# Shaping a minibinder for an ArsR family regulator

The target is an ArsR family transcriptional regulator from Pseudomonadota, possibly a single domain of it: MDLDKMRASALEVTELLKLLGHRDRLLVLCELKTGEASVGDLAQRLGIKQSPLSQHLARMRHYGIVTARREAQSVYYRISDGKVAEVVSLLYKLYCSDDD

The starting design is a 77-residue minibinder: GDELAKEFNSVMDEVDEIFLGGDEELQKIKRAFKKDSSKEGRKRIAAELKEFIKDFTDPEFADIKEQLIKLLKKLEQ

Predicted starting complex, target first:
Amino acid sequence: MDLDKMRASALEVTELLKLLGHRDRLLVLCELKTGEASVGDLAQRLGIKQSPLSQHLARMRHYGIVTARREAQSVYYRISDGKVAEVVSLLYKLYCSDDD
Amino acid sequence: GDELAKEFNSVMDEVDEIFLGGDEELQKIKRAFKKDSSKEGRKRIAAELKEFIKDFTDPEFADIKEQLIKLLKKLEQ
């Protein structure tokens, strides 16, 4: 048994779960599961003010689970971490789908 | 020129860097200041900035929140 690797993985997963442990961040990730979106798109779809969303996206980008691209005067975010995409898809399947 | 305008633009540019320029509420505040930085314009912008600051709740951005609060106090004077 590699105890040091197991402890390191647990710490990493714990920090990820702390990041995901915010309602609005989960909602953002669920929206991004289906495609990229701007802060304005997310605000409109989720009924959340832009400034809190911008902060959530900045925090998730700093963590490395979302990335952004610029197109003209717009900025579009997407999920960039494959493990996070799988977690979000599972949560969506368990809680948000009609048993597909 | 105007020392307040230089400080306003400096703080706004720092927030824009964090948001990658993608926050429309911030852009609205910046445009309003550029259009009307008179005493009456500053009062309206201070009201908008005060509401914007209330939305800065993430501890990761506490330093920039403090800069925004300092700027707000100057706009209100």

The site centers on a helical stretch of the target from Q50 to Y63, bordered by K49, V39 and the strand residues A68, R70, V75 and Y77. The binder meets it with two segments, F19 to E24 and F52 to F61. All structures here are modeled, and the effects on binding are estimates that no experiment has tested.

Each design mutates the parent sequence, meaning the best one so far.

## The end of helix 1 and its loop

What does I18A do? Predicted binding is unchanged, and the mutation is not kept. Binder I18 only grazes the target's A58 and R61, so shortening it probably gives up little.

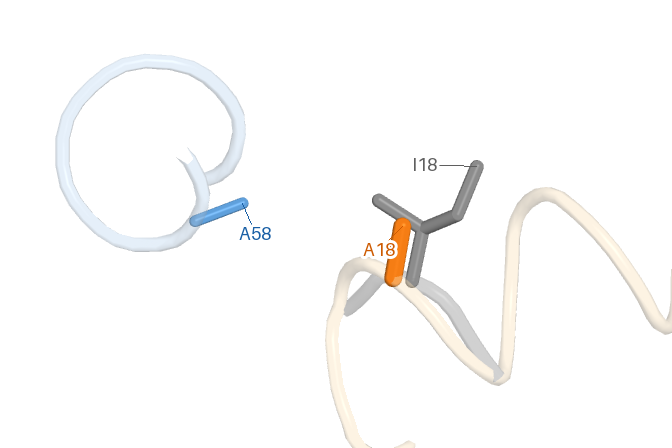
I18A beside target A58, with the old side chain in gray, the new one in orange and target residues in blue. In every panel, a dashed line is a polar contact in that particular model; only those that persist from model to model count as bonds in the text.

How does L20D+E60D fare? It ranks level with the parent sequence, which stays. L20 rests against target R61 and V75, while D20 trades the V75 contact for A68, a salt bridge to R61 and hydrogen bonds to R70 and Y77. D60 also pairs with target R59. The cost of stripping water from these charges may offset the new bonds.

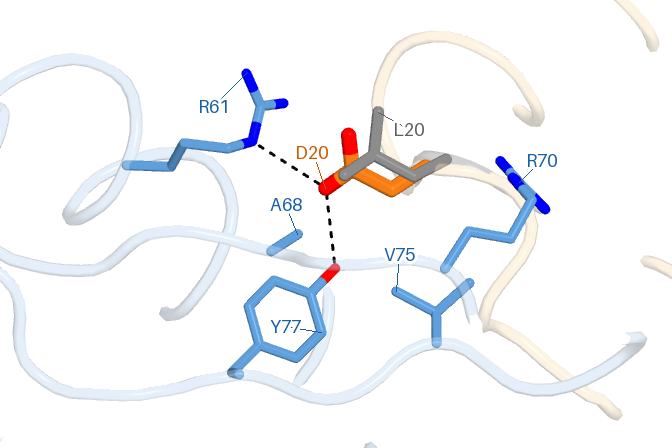
L20D among target R61, A68, R70, V75 and Y77.

What about L20E alone? Predicted affinity holds steady, so leucine remains. Glutamate likewise forms a salt bridge with target R61 and loses V75, suggesting that charge pairing and hydrophobic packing are worth about the same here.

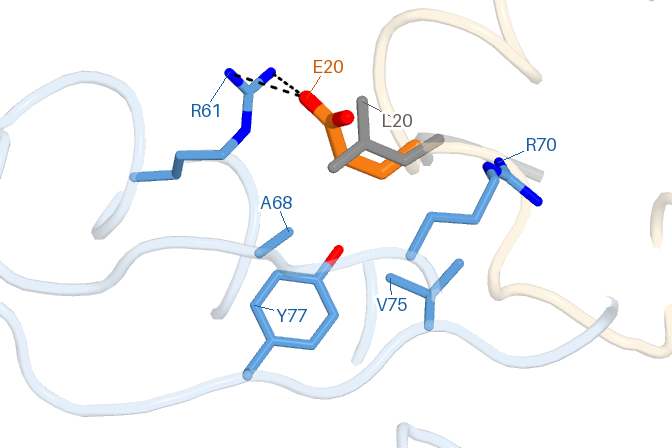
L20E among target R61, A68, R70, V75 and Y77.

What happens with F19Q? It scores far below the parent sequence. F19, on helix 1, lies against target S54 and Q55, and with glutamine the binder cannot be placed reliably. The broad nonpolar ring probably helps seat it on the target helix.

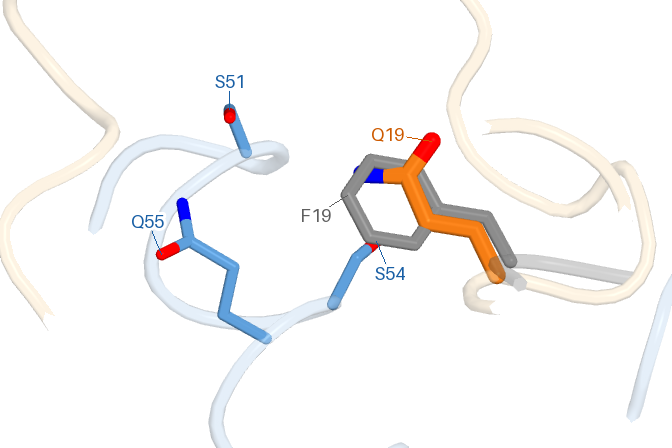
F19Q with target S51, S54 and Q55.

How does the loop take D23R? Predicted binding is reduced. Arginine still hydrogen-bonds to target S54 and adds S51, but both it and binder E24 lose contact with target Q50. A long, positive side chain may fit this turn poorly.

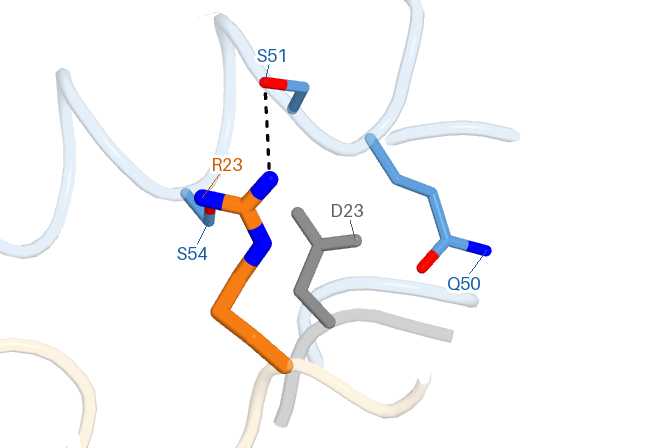
D23R with target Q50, S51 and S54.

## Around the loop after helix 3

What comes of E25D+F56Y+E60M? It ranks higher and becomes the parent sequence. E60 hardly reaches target R59 and H62, whereas M60 settles against both and against Y63. A flexible, nonpolar side chain suits those rings and the arginine's hydrocarbon stem. Binder positions 25 and 56 keep their contacts, so M60 is a plausible contributor, though its effect is not isolated.

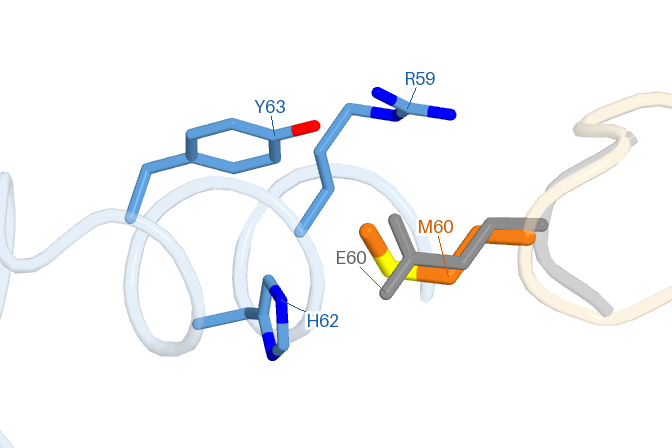
E60M with target R59, H62 and Y63.

Where does D23L+D55T+T57Q land? It scores below the new parent sequence. L23 cannot make aspartate's hydrogen bond to target S54, and T55 gives up a salt bridge to target K49 along with contacts to S51, P52 and Q55. Binder position 57 stays marginal. Either lost aspartate could account for the drop.

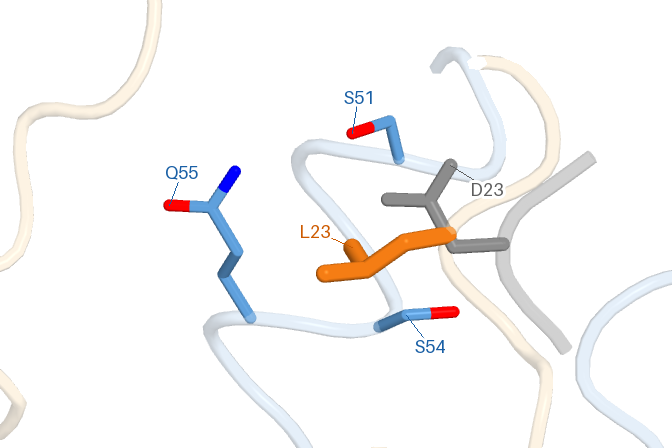
D23L with target S51, S54 and Q55, with the old binder laid onto the new pose.

And D55L+D58E+M60Y? Predicted affinity decreases sharply, and no dependable bound arrangement emerges. In the parent sequence, D55 and D58 pair with target K49 and R59, while M60 covers target R59, H62 and Y63. With all three altered, the cause cannot be singled out.

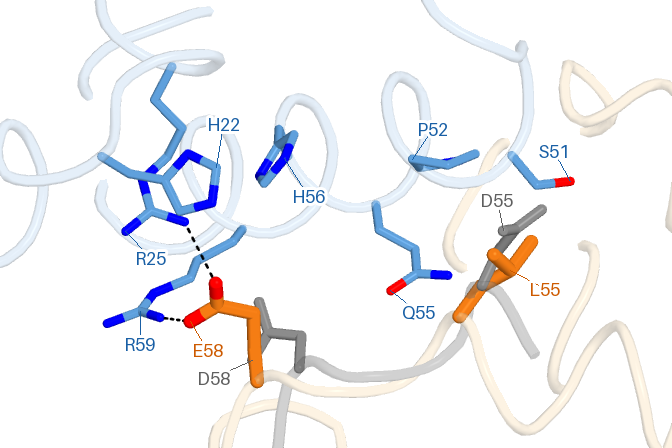
D55L+D58E with target residues including S51, P52, Q55 and R59.

## Helix 2 and the turn leading into it

What is the effect of E24G+E76Q? Predicted binding is improved, and both mutations carry forward. G24 retains the backbone hydrogen bond to target Q50, and neighboring binder D25 now touches Q50 and bonds to its backbone, although D23 loses its bond to target S54. Glycine may let the start of helix 2 adjust. Position 76, on helix 4, has no lasting target contact, but a contribution from it cannot be excluded.

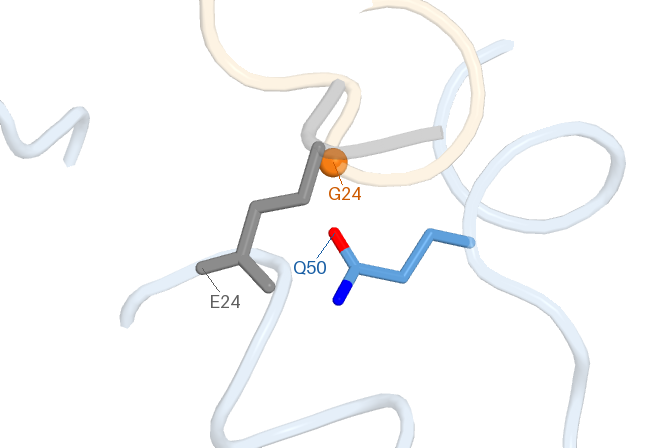
E24G beside target Q50.

How does G22S+D23N compare? It ranks far lower, with no trustworthy placement on the target. G22 ordinarily skims target V39, Q50, S54 and V75, while D23 sits against target S51 and S54. The turn may need glycine's flexibility, aspartate's charge or both.

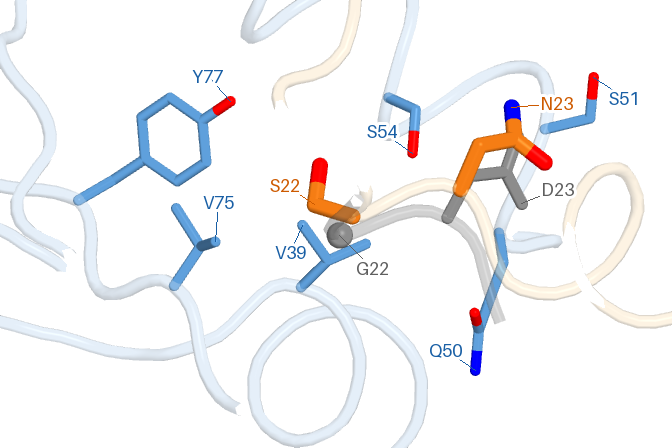
G22S+D23N with target V39, Q50, S51, S54, V75 and Y77.

What does F19V+Y56F do? It is predicted to weaken binding greatly. F19 spans target S54, Q55 and A58, but valine reaches only S54. Either ring at binder position 56 contacts target Q55. Given the F19Q result, the missing ring at 19 is the likelier cause.

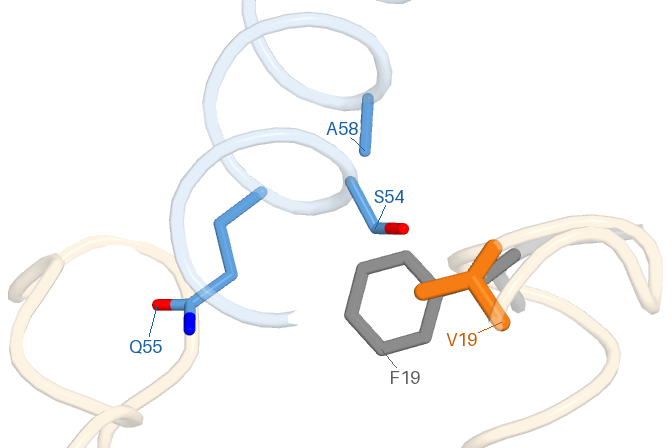
F19V with target S54, Q55 and A58.

What follows from L20F+G21L+D23M? The design scores far below the parent sequence. F20 adds a contact with target A68, and L21 makes a backbone hydrogen bond to target R70. However, M23 leaves target S51 and S54 for Q73, and binder G24 and D25 lose their bonds to target Q50. The bulkier loop seems to gain on the strands at the expense of the target helix.

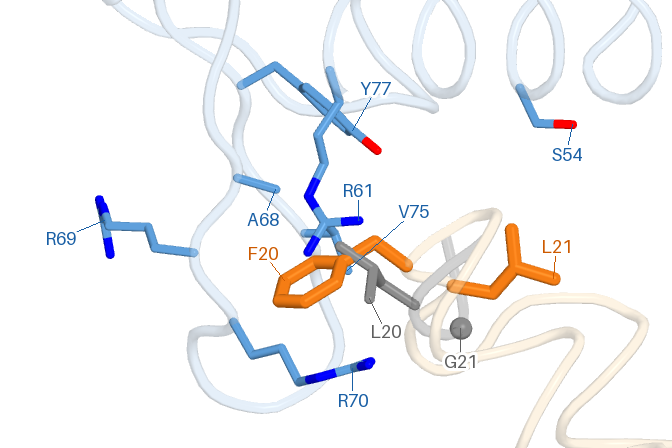
L20F+G21L with target residues including R61, A68, R70 and V75.

How about K30H+D63S? Predicted binding is unchanged, and neither mutation is kept. These positions, on helices 2 and 4, make no consistent target contact before or after, which fits the neutral result.

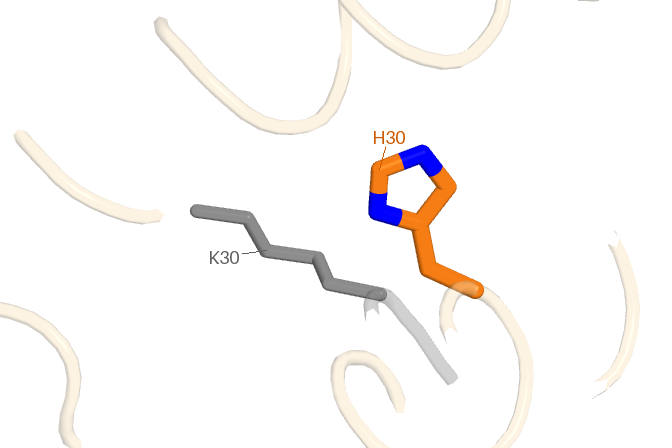
K30H, with no target residue near enough to draw.

Where does L20E+G22L+D23S rank? It falls far below the parent sequence and yields no convincing complex. L20E was neutral in the starting design, so suspicion falls on the other two mutations. Leucine may crowd the space at G22, and serine may not replace D23 against target S51 and S54.

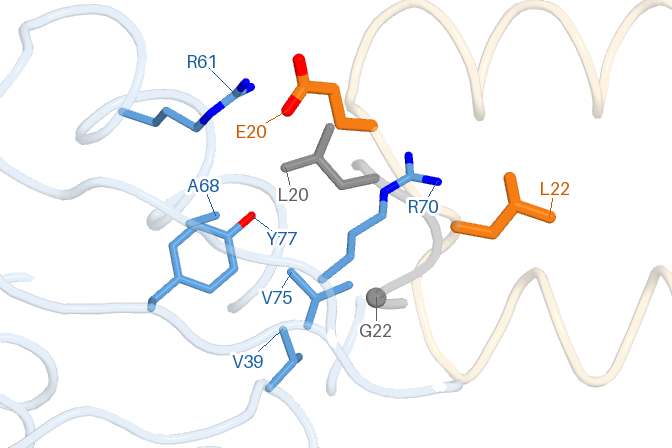
L20E+G22L laid onto the earlier design's pose, with target V39, R61, A68, R70, V75 and Y77.

## Along the target from K49 to R59

What happens with D55Y+Y56F? Predicted affinity decreases. Y55 still touches target K49 and P52, but cannot form a salt bridge with the lysine, while F56 stays against target Q55. The lost charge pair is a reasonable explanation, though the two mutations are not separated.

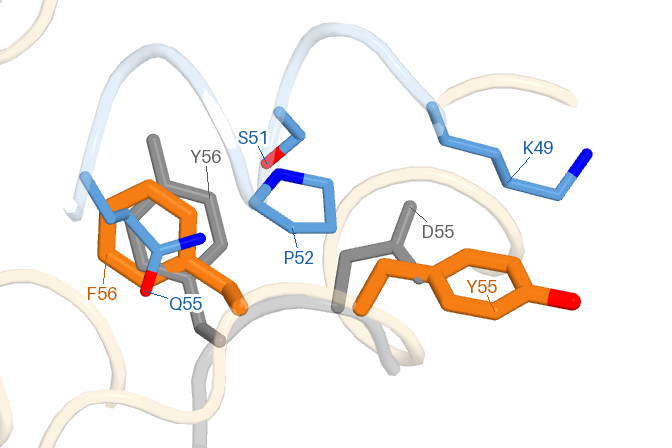
D55Y+Y56F with target K49, S51, P52 and Q55.

What does D23E change? Predicted binding is greatly reduced. Glutamate contacts target Q50 and S51 instead of S51 and S54, and binder D25 loses its hydrogen bonds to the target backbone at Q50 and S51. Since the charge is the same, the extra length probably disturbs the turn.

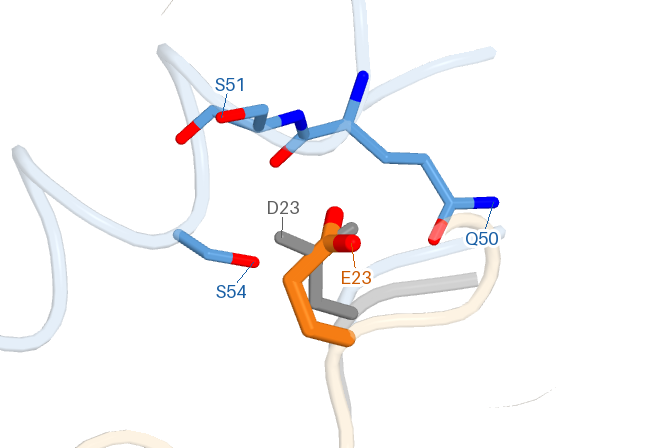
D23E with target Q50, S51 and S54.

How does D58T fare? It ranks far lower, and the binder's position becomes uncertain. Neutral threonine cannot reproduce the salt bridge from this loop to target R59, which suggests that the pair is an anchor.

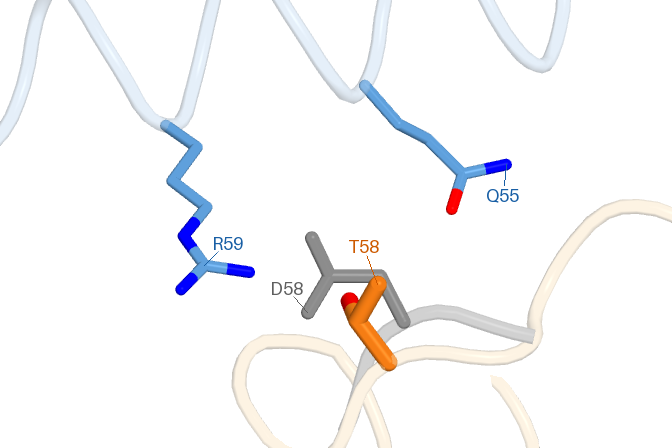
D58T with target Q55 and R59.

And F52V? It scores above the parent sequence and is kept. F52, on helix 3, presses against target S51, which valine only brushes. Binder G22 and D23 gain backbone hydrogen bonds to target S54, and D23 bonds to target S51, while D25 lets go of target Q50. The smaller side chain may give the turn room to settle.

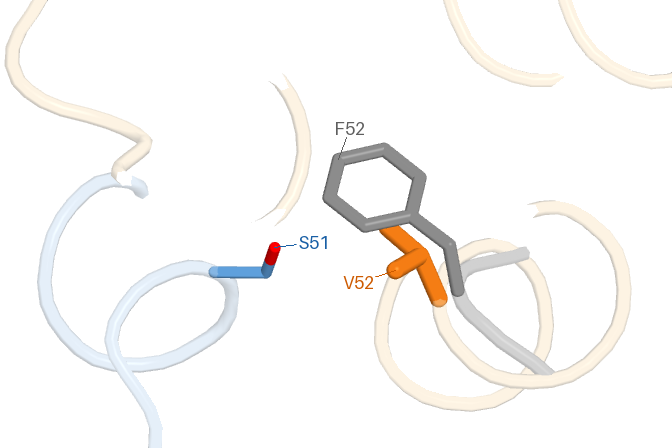
F52V beside target S51.

## The whole interface

The best design carries E24G+E25D+F52V+F56Y+E60M+E76Q and ranks far above the start, with a confidently predicted interface: GDELAKEFNSVMDEVDEIFLGGDGDLQKIKRAFKKDSSKEGRKRIAAELKEVIKDYTDPMFADIKEQLIKLLKKLQQ

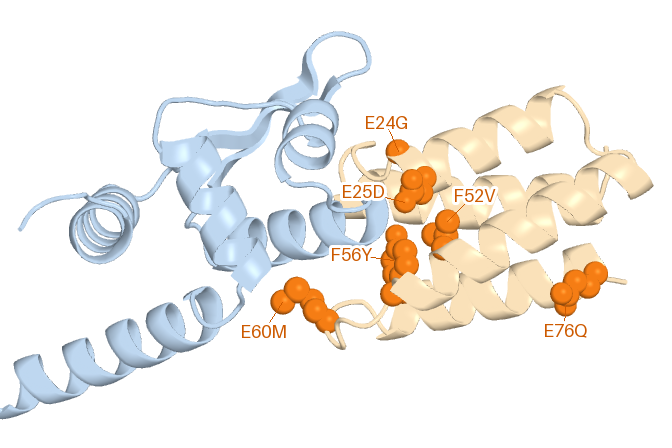
The final complex, with the target in pale blue, the binder in pale orange and side chains that differ from the start as orange spheres.

The predictions favor a binder that lays nonpolar side chains along the target helix and matches the nearby positive charges. That means an aromatic F19 over target S54, Q55 and A58, with the binder's Y56 and F61 also against target Q55. It also means aspartates at binder positions 58 and 55, facing target R59 and K49 respectively. The evidence for D58 is more direct, because D55 changes only alongside other mutations. Methionine at binder position 60 appears to suit target R59 and H62.

Against target Q50, S51 and S54, the models prefer a compact turn of G22, D23, G24 and D25, with valine rather than phenylalanine nearby at 52. Binder position 20 accepts either leucine or an acidic residue. The changes to avoid, on these predictions, are removing the ring at 19, neutralizing 55 or 58, and replacing D23 or adding bulk to the loop glycines just before it.